Mutations in a nanobody directed at hemagglutinin HagB

The surface that the nanobody covered on HagB, a hemagglutinin from Flavobacteriales, was largely helical, with a pair of lysines lying beside a run of mostly nonpolar side chains. All structures and outcomes described here were computed, and none was checked by experiment.

Target sequence: MKNLHFNSRITEVGDVANRLAVLYKGTTTLQDDAFLKNLLSEVQTQGDAITEAIKKDKAVSKLEDADAERDEAIRVLDKMLKAYEVFPVENTKAHGQKIATIFKKYGVKITEENYSSESNLIDSLLKELSASEVQASVTALSGVSEAIAQIRTTQEEFARLRLQYEEAFTENLSKVSASSLRKPLLGLINKKLIPYLVAMTLVDGAKYTAFADKVAKIIDDMNEVVKARGKKK

Starting nanobody sequence: EVQLVESGGGQVETGGSLRLSCQASGSVDTILFVAWFRQRPGKEREFVATILMFAPFTTYGSSVKGRFTISRDNAKSTVYLQMNSLKPEDTAVYYCYAYLENGESWGQGTQVTVSS

The two are predicted to dock like this:
Amino acid sequence: MKNLHFNSRITEVGDVANRLAVLYKGTTTLQDDAFLKNLLSEVQTQGDAITEAIKKDKAVSKLEDADAERDEAIRVLDKMLKAYEVFPVENTKAHGQKIATIFKKYGVKITEENYSSESNLIDSLLKELSASEVQASVTALSGVSEAIAQIRTTQEEFARLRLQYEEAFTENLSKVSASSLRKPLLGLINKKLIPYLVAMTLVDGAKYTAFADKVAKIIDDMNEVVKARGKKK
Amino acid sequence: EVQLVESGGGQVETGGSLRLSCQASGSVDTILFVAWFRQRPGKEREFVATILMFAPFTTYGSSVKGRFTISRDNAKSTVYLQMNSLKPEDTAVYYCYAYLENGESWGQGTQVTVSS
């Protein structure tokens, strides 16, 4: 029986682990082997941990991108107001100074806050900029209405993605990155599960050979994917 | 690369005891399990006992269960087969086998003869 290739990607090792656990659950003749049951329970646990860590890493990346988008929208408004508050046309400058006075209560520094603090500060800024007494100045300054709308759109998208993240991760399941989970699961398969199955086919081939052959097939098929990838590049 | 050397074979009367030793040398940290096999006169080689290197787990062939005990001494890189209540049908050449991370190894065997 060949080992799972050490160059297998984390998603590939996780897939093998899940398939081995499903195969074992369907193998009624081996449910009385407490040692094998414990091995495959651990394989499933580590496979599940990889799946959850990948989900969490993707969700965190989406939140970081959405935060960067609202941060950029805030910086665009800051730059526009810095230009308008010194504009060479007196009426335009007066409108620019009015909006800039409101914006400076918050400042571009709000982009440096934690997610909750930044969201609250953006909501407060947008509320002040929507006031009826401010709208004449917003309208008078070309592009300012559109910049405010972009801040609102990126804030709404961030809030949506943050809620999706919070719903998916009601508990902190792991602080460990997906990449650190790969090597332990490879070791469990190659240095414990495989040797156990080789030993037990020597002890009772009639009971274990069919399962061991199916395990070997799953591993061999994945090893072909890994080998084909290396040769094509 | 692992070399296996069996010792402790010999002649003993029915009901007696012997202790076989299998000493490993070379890349001994690559051994994943050790097993004992035997070949009785005119019979095929058969499984006797195995011990895992990564867990406190042993198992035995049905004909020796309760009479034989496999154990290991990691400091000496040695696996033992304690054979008690020996019977004439236990007369065989006993082989040590090691399953490795990258291959397998066999010893040359040791003769056990149980007289009536």

Residues were numbered sequentially along each chain, without an antibody scheme. The site centred on the target's K191 to V203, joined by F35 from a separate helix. All three of the binder's complementarity-determining regions (CDRs) reached it, as did framework residues F37 and F47. Each mutant was made from the working design, the best sequence up to that point.

The binder bearing F57T was predicted to stick to the target worse than the starting design. In CDR2, F57 had rested against the target's F35, Y196 and M200, whereas the mutant could not be placed reliably. Threonine was probably too short to span those side chains.

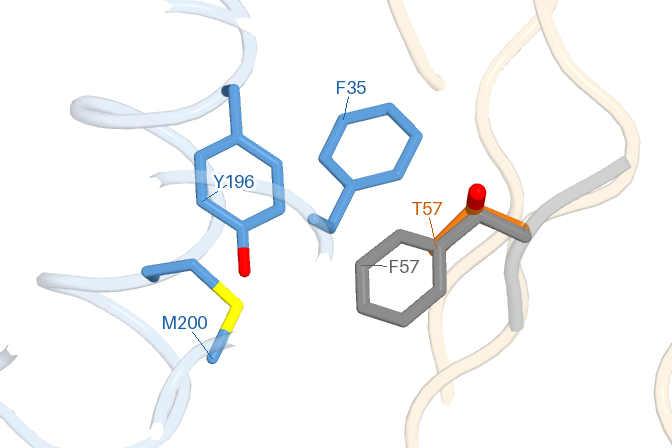
F57T laid onto the earlier pose near target F35, Y196 and M200, with the old side chain gray, the new one orange and target residues blue. Here and below, any dashes link polar atoms that lie close in one sampled model; a bond that most other predictions lack is treated as absent in the text.

The F54N mutant was predicted to engage the target far more tightly, and became the working design. This CDR2 residue exchanged contacts with the target's F35, K192 and P195 for one with K191. The binder's Y99 also left target P195 and gained a hydrogen bond to the backbone of M1. A compact amide may have suited the lysine-bearing edge of the site better than a bulky ring.

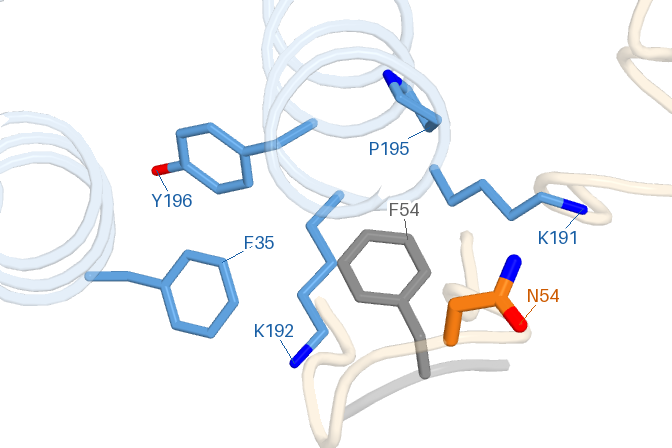
F54N with target F35, K191, K192, P195 and Y196.

Y99W, in CDR3, was predicted to make a better binder and was carried forward. Tyrosine had touched the target's V198 and hydrogen-bonded to M1; tryptophan gave up that bond but covered I194, P195 and V198. The broader nonpolar contact presumably outweighed the loss.

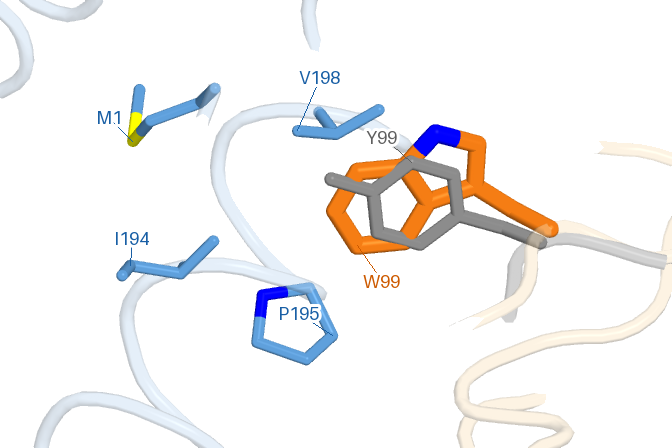
Y99W with target M1, I194, P195 and V198.

With the reversion N54F, the binder was expected to stick far worse than the working design. Asparagine had lain against the target's K191, and restoring the ring left no dependable pose. The preference for asparagine therefore persisted with W99 present.

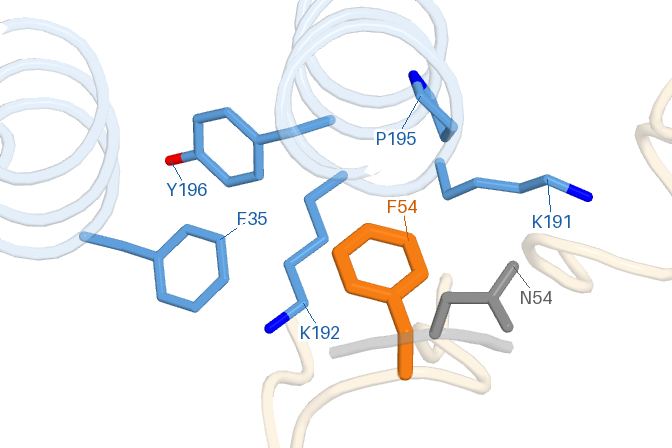
N54F with target F35, K191, K192, P195 and Y196.

The binder bearing L32Q engaged the target more tightly in the prediction, and the mutation joined F54N and Y99W in the working design. Both side chains at this CDR1 position touched the target's P195, so the contacts did not explain the gain.

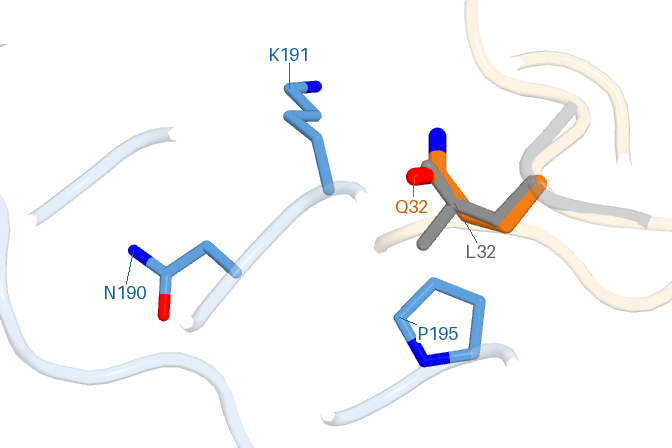
L32Q with target N190, K191 and P195.

A55E left predicted binding about unchanged and was not retained. Alanine in CDR2 had only grazed the target's F35 and K192. Glutamate settled against both, and the binder's N54 gained a hydrogen bond to the backbone of target K191. The cost of partly burying a charge may have offset these additions.

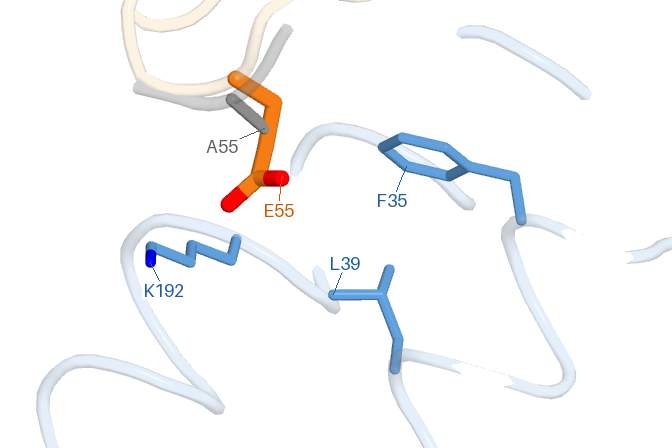
A55E with target F35, L39 and K192.

The F33L mutant was computed to stick worse than the working design. From CDR1, phenylalanine had spanned the target's P195, V198, A199 and L202. Leucine kept the first three but missed L202, and the binder's T59 lost target V203. The ring's reach along the helix appeared to matter.

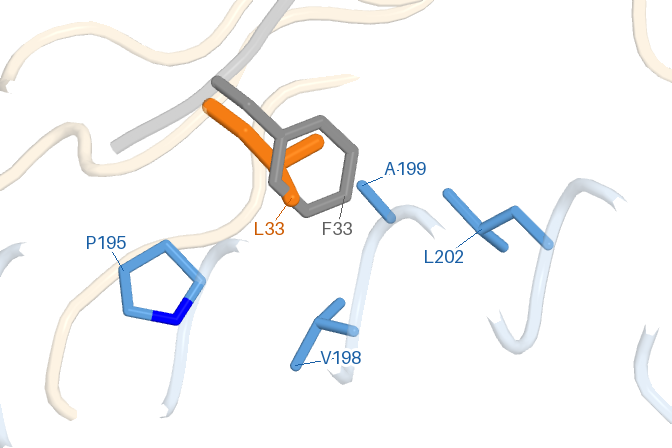
F33L with target P195, V198, A199 and L202.

The binder bearing Y97E was predicted to engage the target far less tightly. This CDR3 tyrosine had leaned on the target's L202, while glutamate found no lasting partner, and the binder's W99 lost target I194 and P195. Replacing the ring with a charge seemed to unsettle the neighbouring packing as well.

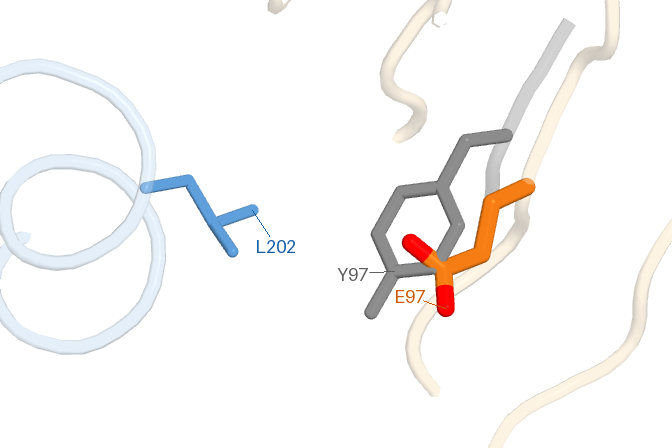
Y97E with target L202.

Y97L was predicted to leave a poorer binder than the working design. Leucine only brushed the target's L202. The penalty was smaller than with glutamate, suggesting that nonpolar character helped but could not replace the reach of the aromatic ring.

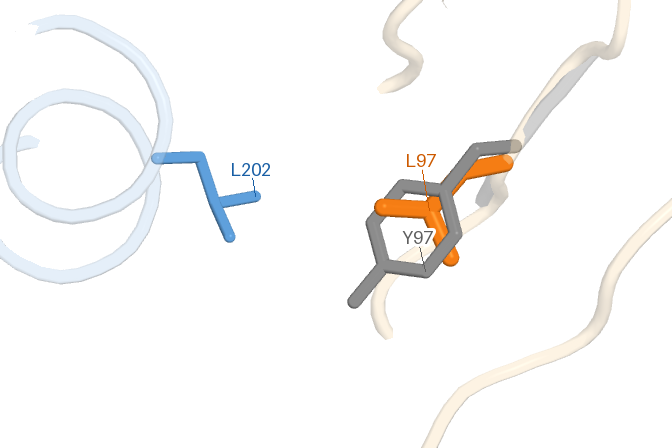
Y97L with target L202.

With W99E, the modelled binder stuck worse. Of the target's I194, P195 and V198, all covered by tryptophan, glutamate retained only V198. As with tyrosine, a smaller and more polar side chain apparently made less use of this hydrophobic patch.

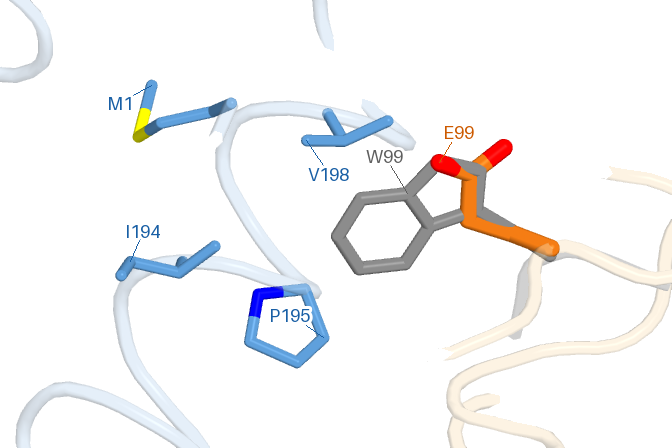
W99E with target M1, I194, P195 and V198.

The T50E mutant was expected to engage the target far less tightly. Threonine in CDR2 had made only glancing contact with the target's A199 and V203, yet the mutant had no well-defined placement. There was probably little room for a longer, charged group against this nonpolar surface.

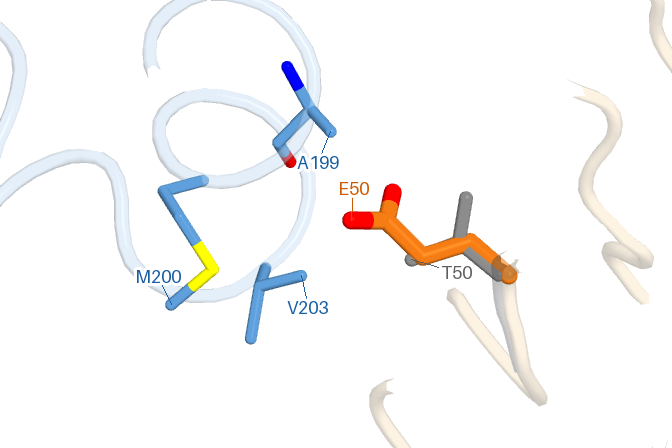
T50E laid onto the earlier pose near target A199, M200 and V203.

Against the working design, F57D was predicted to give a far poorer binder. Packing against the target's F35, Y196 and M200 gave way to an uncertain pose. Aspartate likely suffered both from its short reach and from presenting a charge to a hydrophobic cluster.

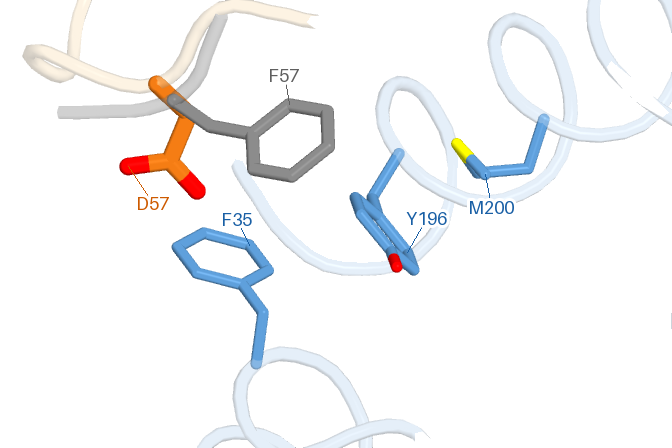
F57D laid onto the earlier pose near target F35, Y196 and M200.

The binder bearing F33Y was predicted to stick far worse. Only a hydroxyl was added to the ring that had covered the target's P195, V198, A199 and L202, but no reliable complex emerged. Taken with F33L, this suggested a close nonpolar fit that leucine underfilled and that could not accommodate a polar tip.

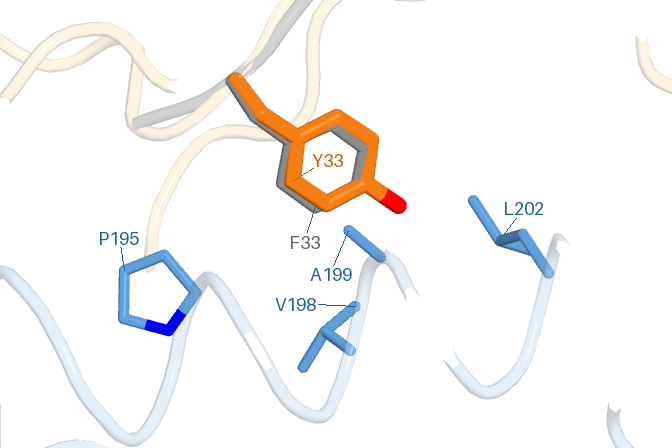
F33Y laid onto the earlier pose near target P195, V198, A199 and L202.

The F57I mutant was computed to engage the target less tightly. Isoleucine kept the target's F35 and Y196 but lost M200, and a new contact between the binder's A55 and target F35 did not compensate. All three replacements at this position pointed to a need for a large aromatic side chain.

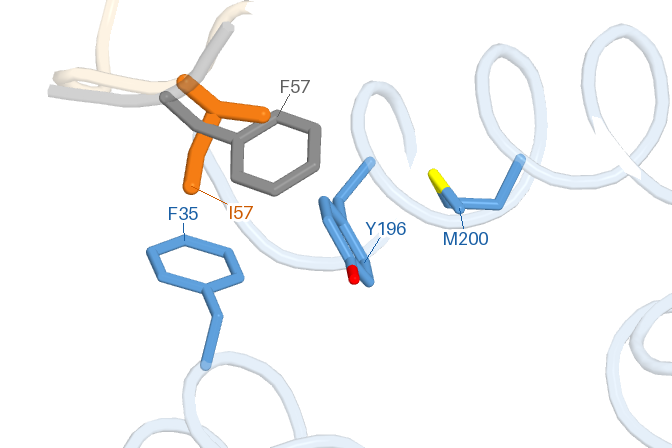
F57I with target F35, Y196 and M200.

T59I, in CDR2, was predicted to leave a poorer binder. Threonine had touched the target's V203, and isoleucine reached both V203 and M200. The decline was not explained by these contacts.

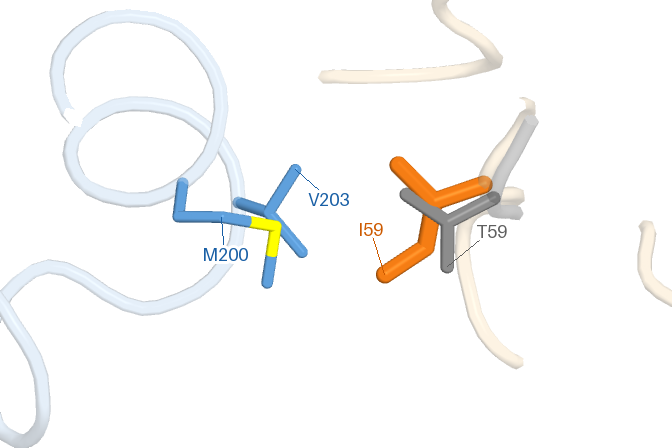
T59I with target M200 and V203.

The binder bearing N54T was expected to stick worse than the working design. Threonine preserved the contact with the target's K191 and added a hydrogen bond to its backbone, so the contacts offered no clear cause. Its branched shape may have fitted the loop less well than asparagine.

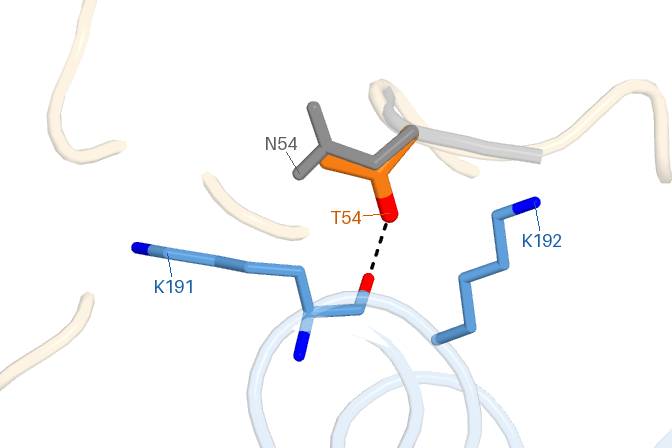
N54T with target K191 and K192.

The best design overall carried L32Q, F54N and Y99W, and was predicted to bind far better than the starting nanobody, with a confidently modelled interface.

Final sequence: EVQLVESGGGQVETGGSLRLSCQASGSVDTIQFVAWFRQRPGKEREFVATILMNAPFTTYGSSVKGRFTISRDNAKSTVYLQMNSLKPEDTAVYYCYAWLENGESWGQGTQVTVSS

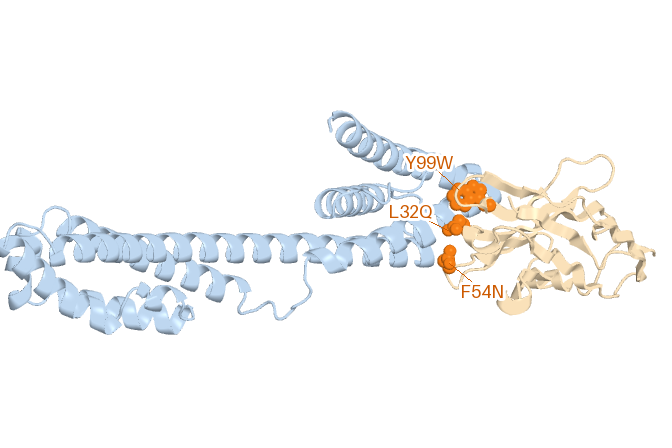
The final complex, with the target pale blue, the binder pale orange and the side chains changed by L32Q, F54N and Y99W as orange spheres.

Taken together, the predictions favored a binder that laid aromatic side chains over the target's nonpolar helical surface: F33 on P195, V198, A199 and L202; F57 on F35, Y196 and M200; Y97 on L202; and W99 on I194, P195 and V198. Nearer the target's lysines they favored the amides N54 and Q32 in the binder. The binder's E101 formed a salt bridge with target K191, and its F37 and F47 met target L202 and V203, although these three binder positions were never varied.

The changes to avoid, by the same predictions, were smaller side chains at binder positions 33, 57, 97 and 99, acidic residues at 50, 57, 97 and 99, tyrosine at 33 and phenylalanine at 54. Threonine was best left in place at 50 and 59, and an extra contact or hydrogen bond was not in itself a sign of stronger predicted binding.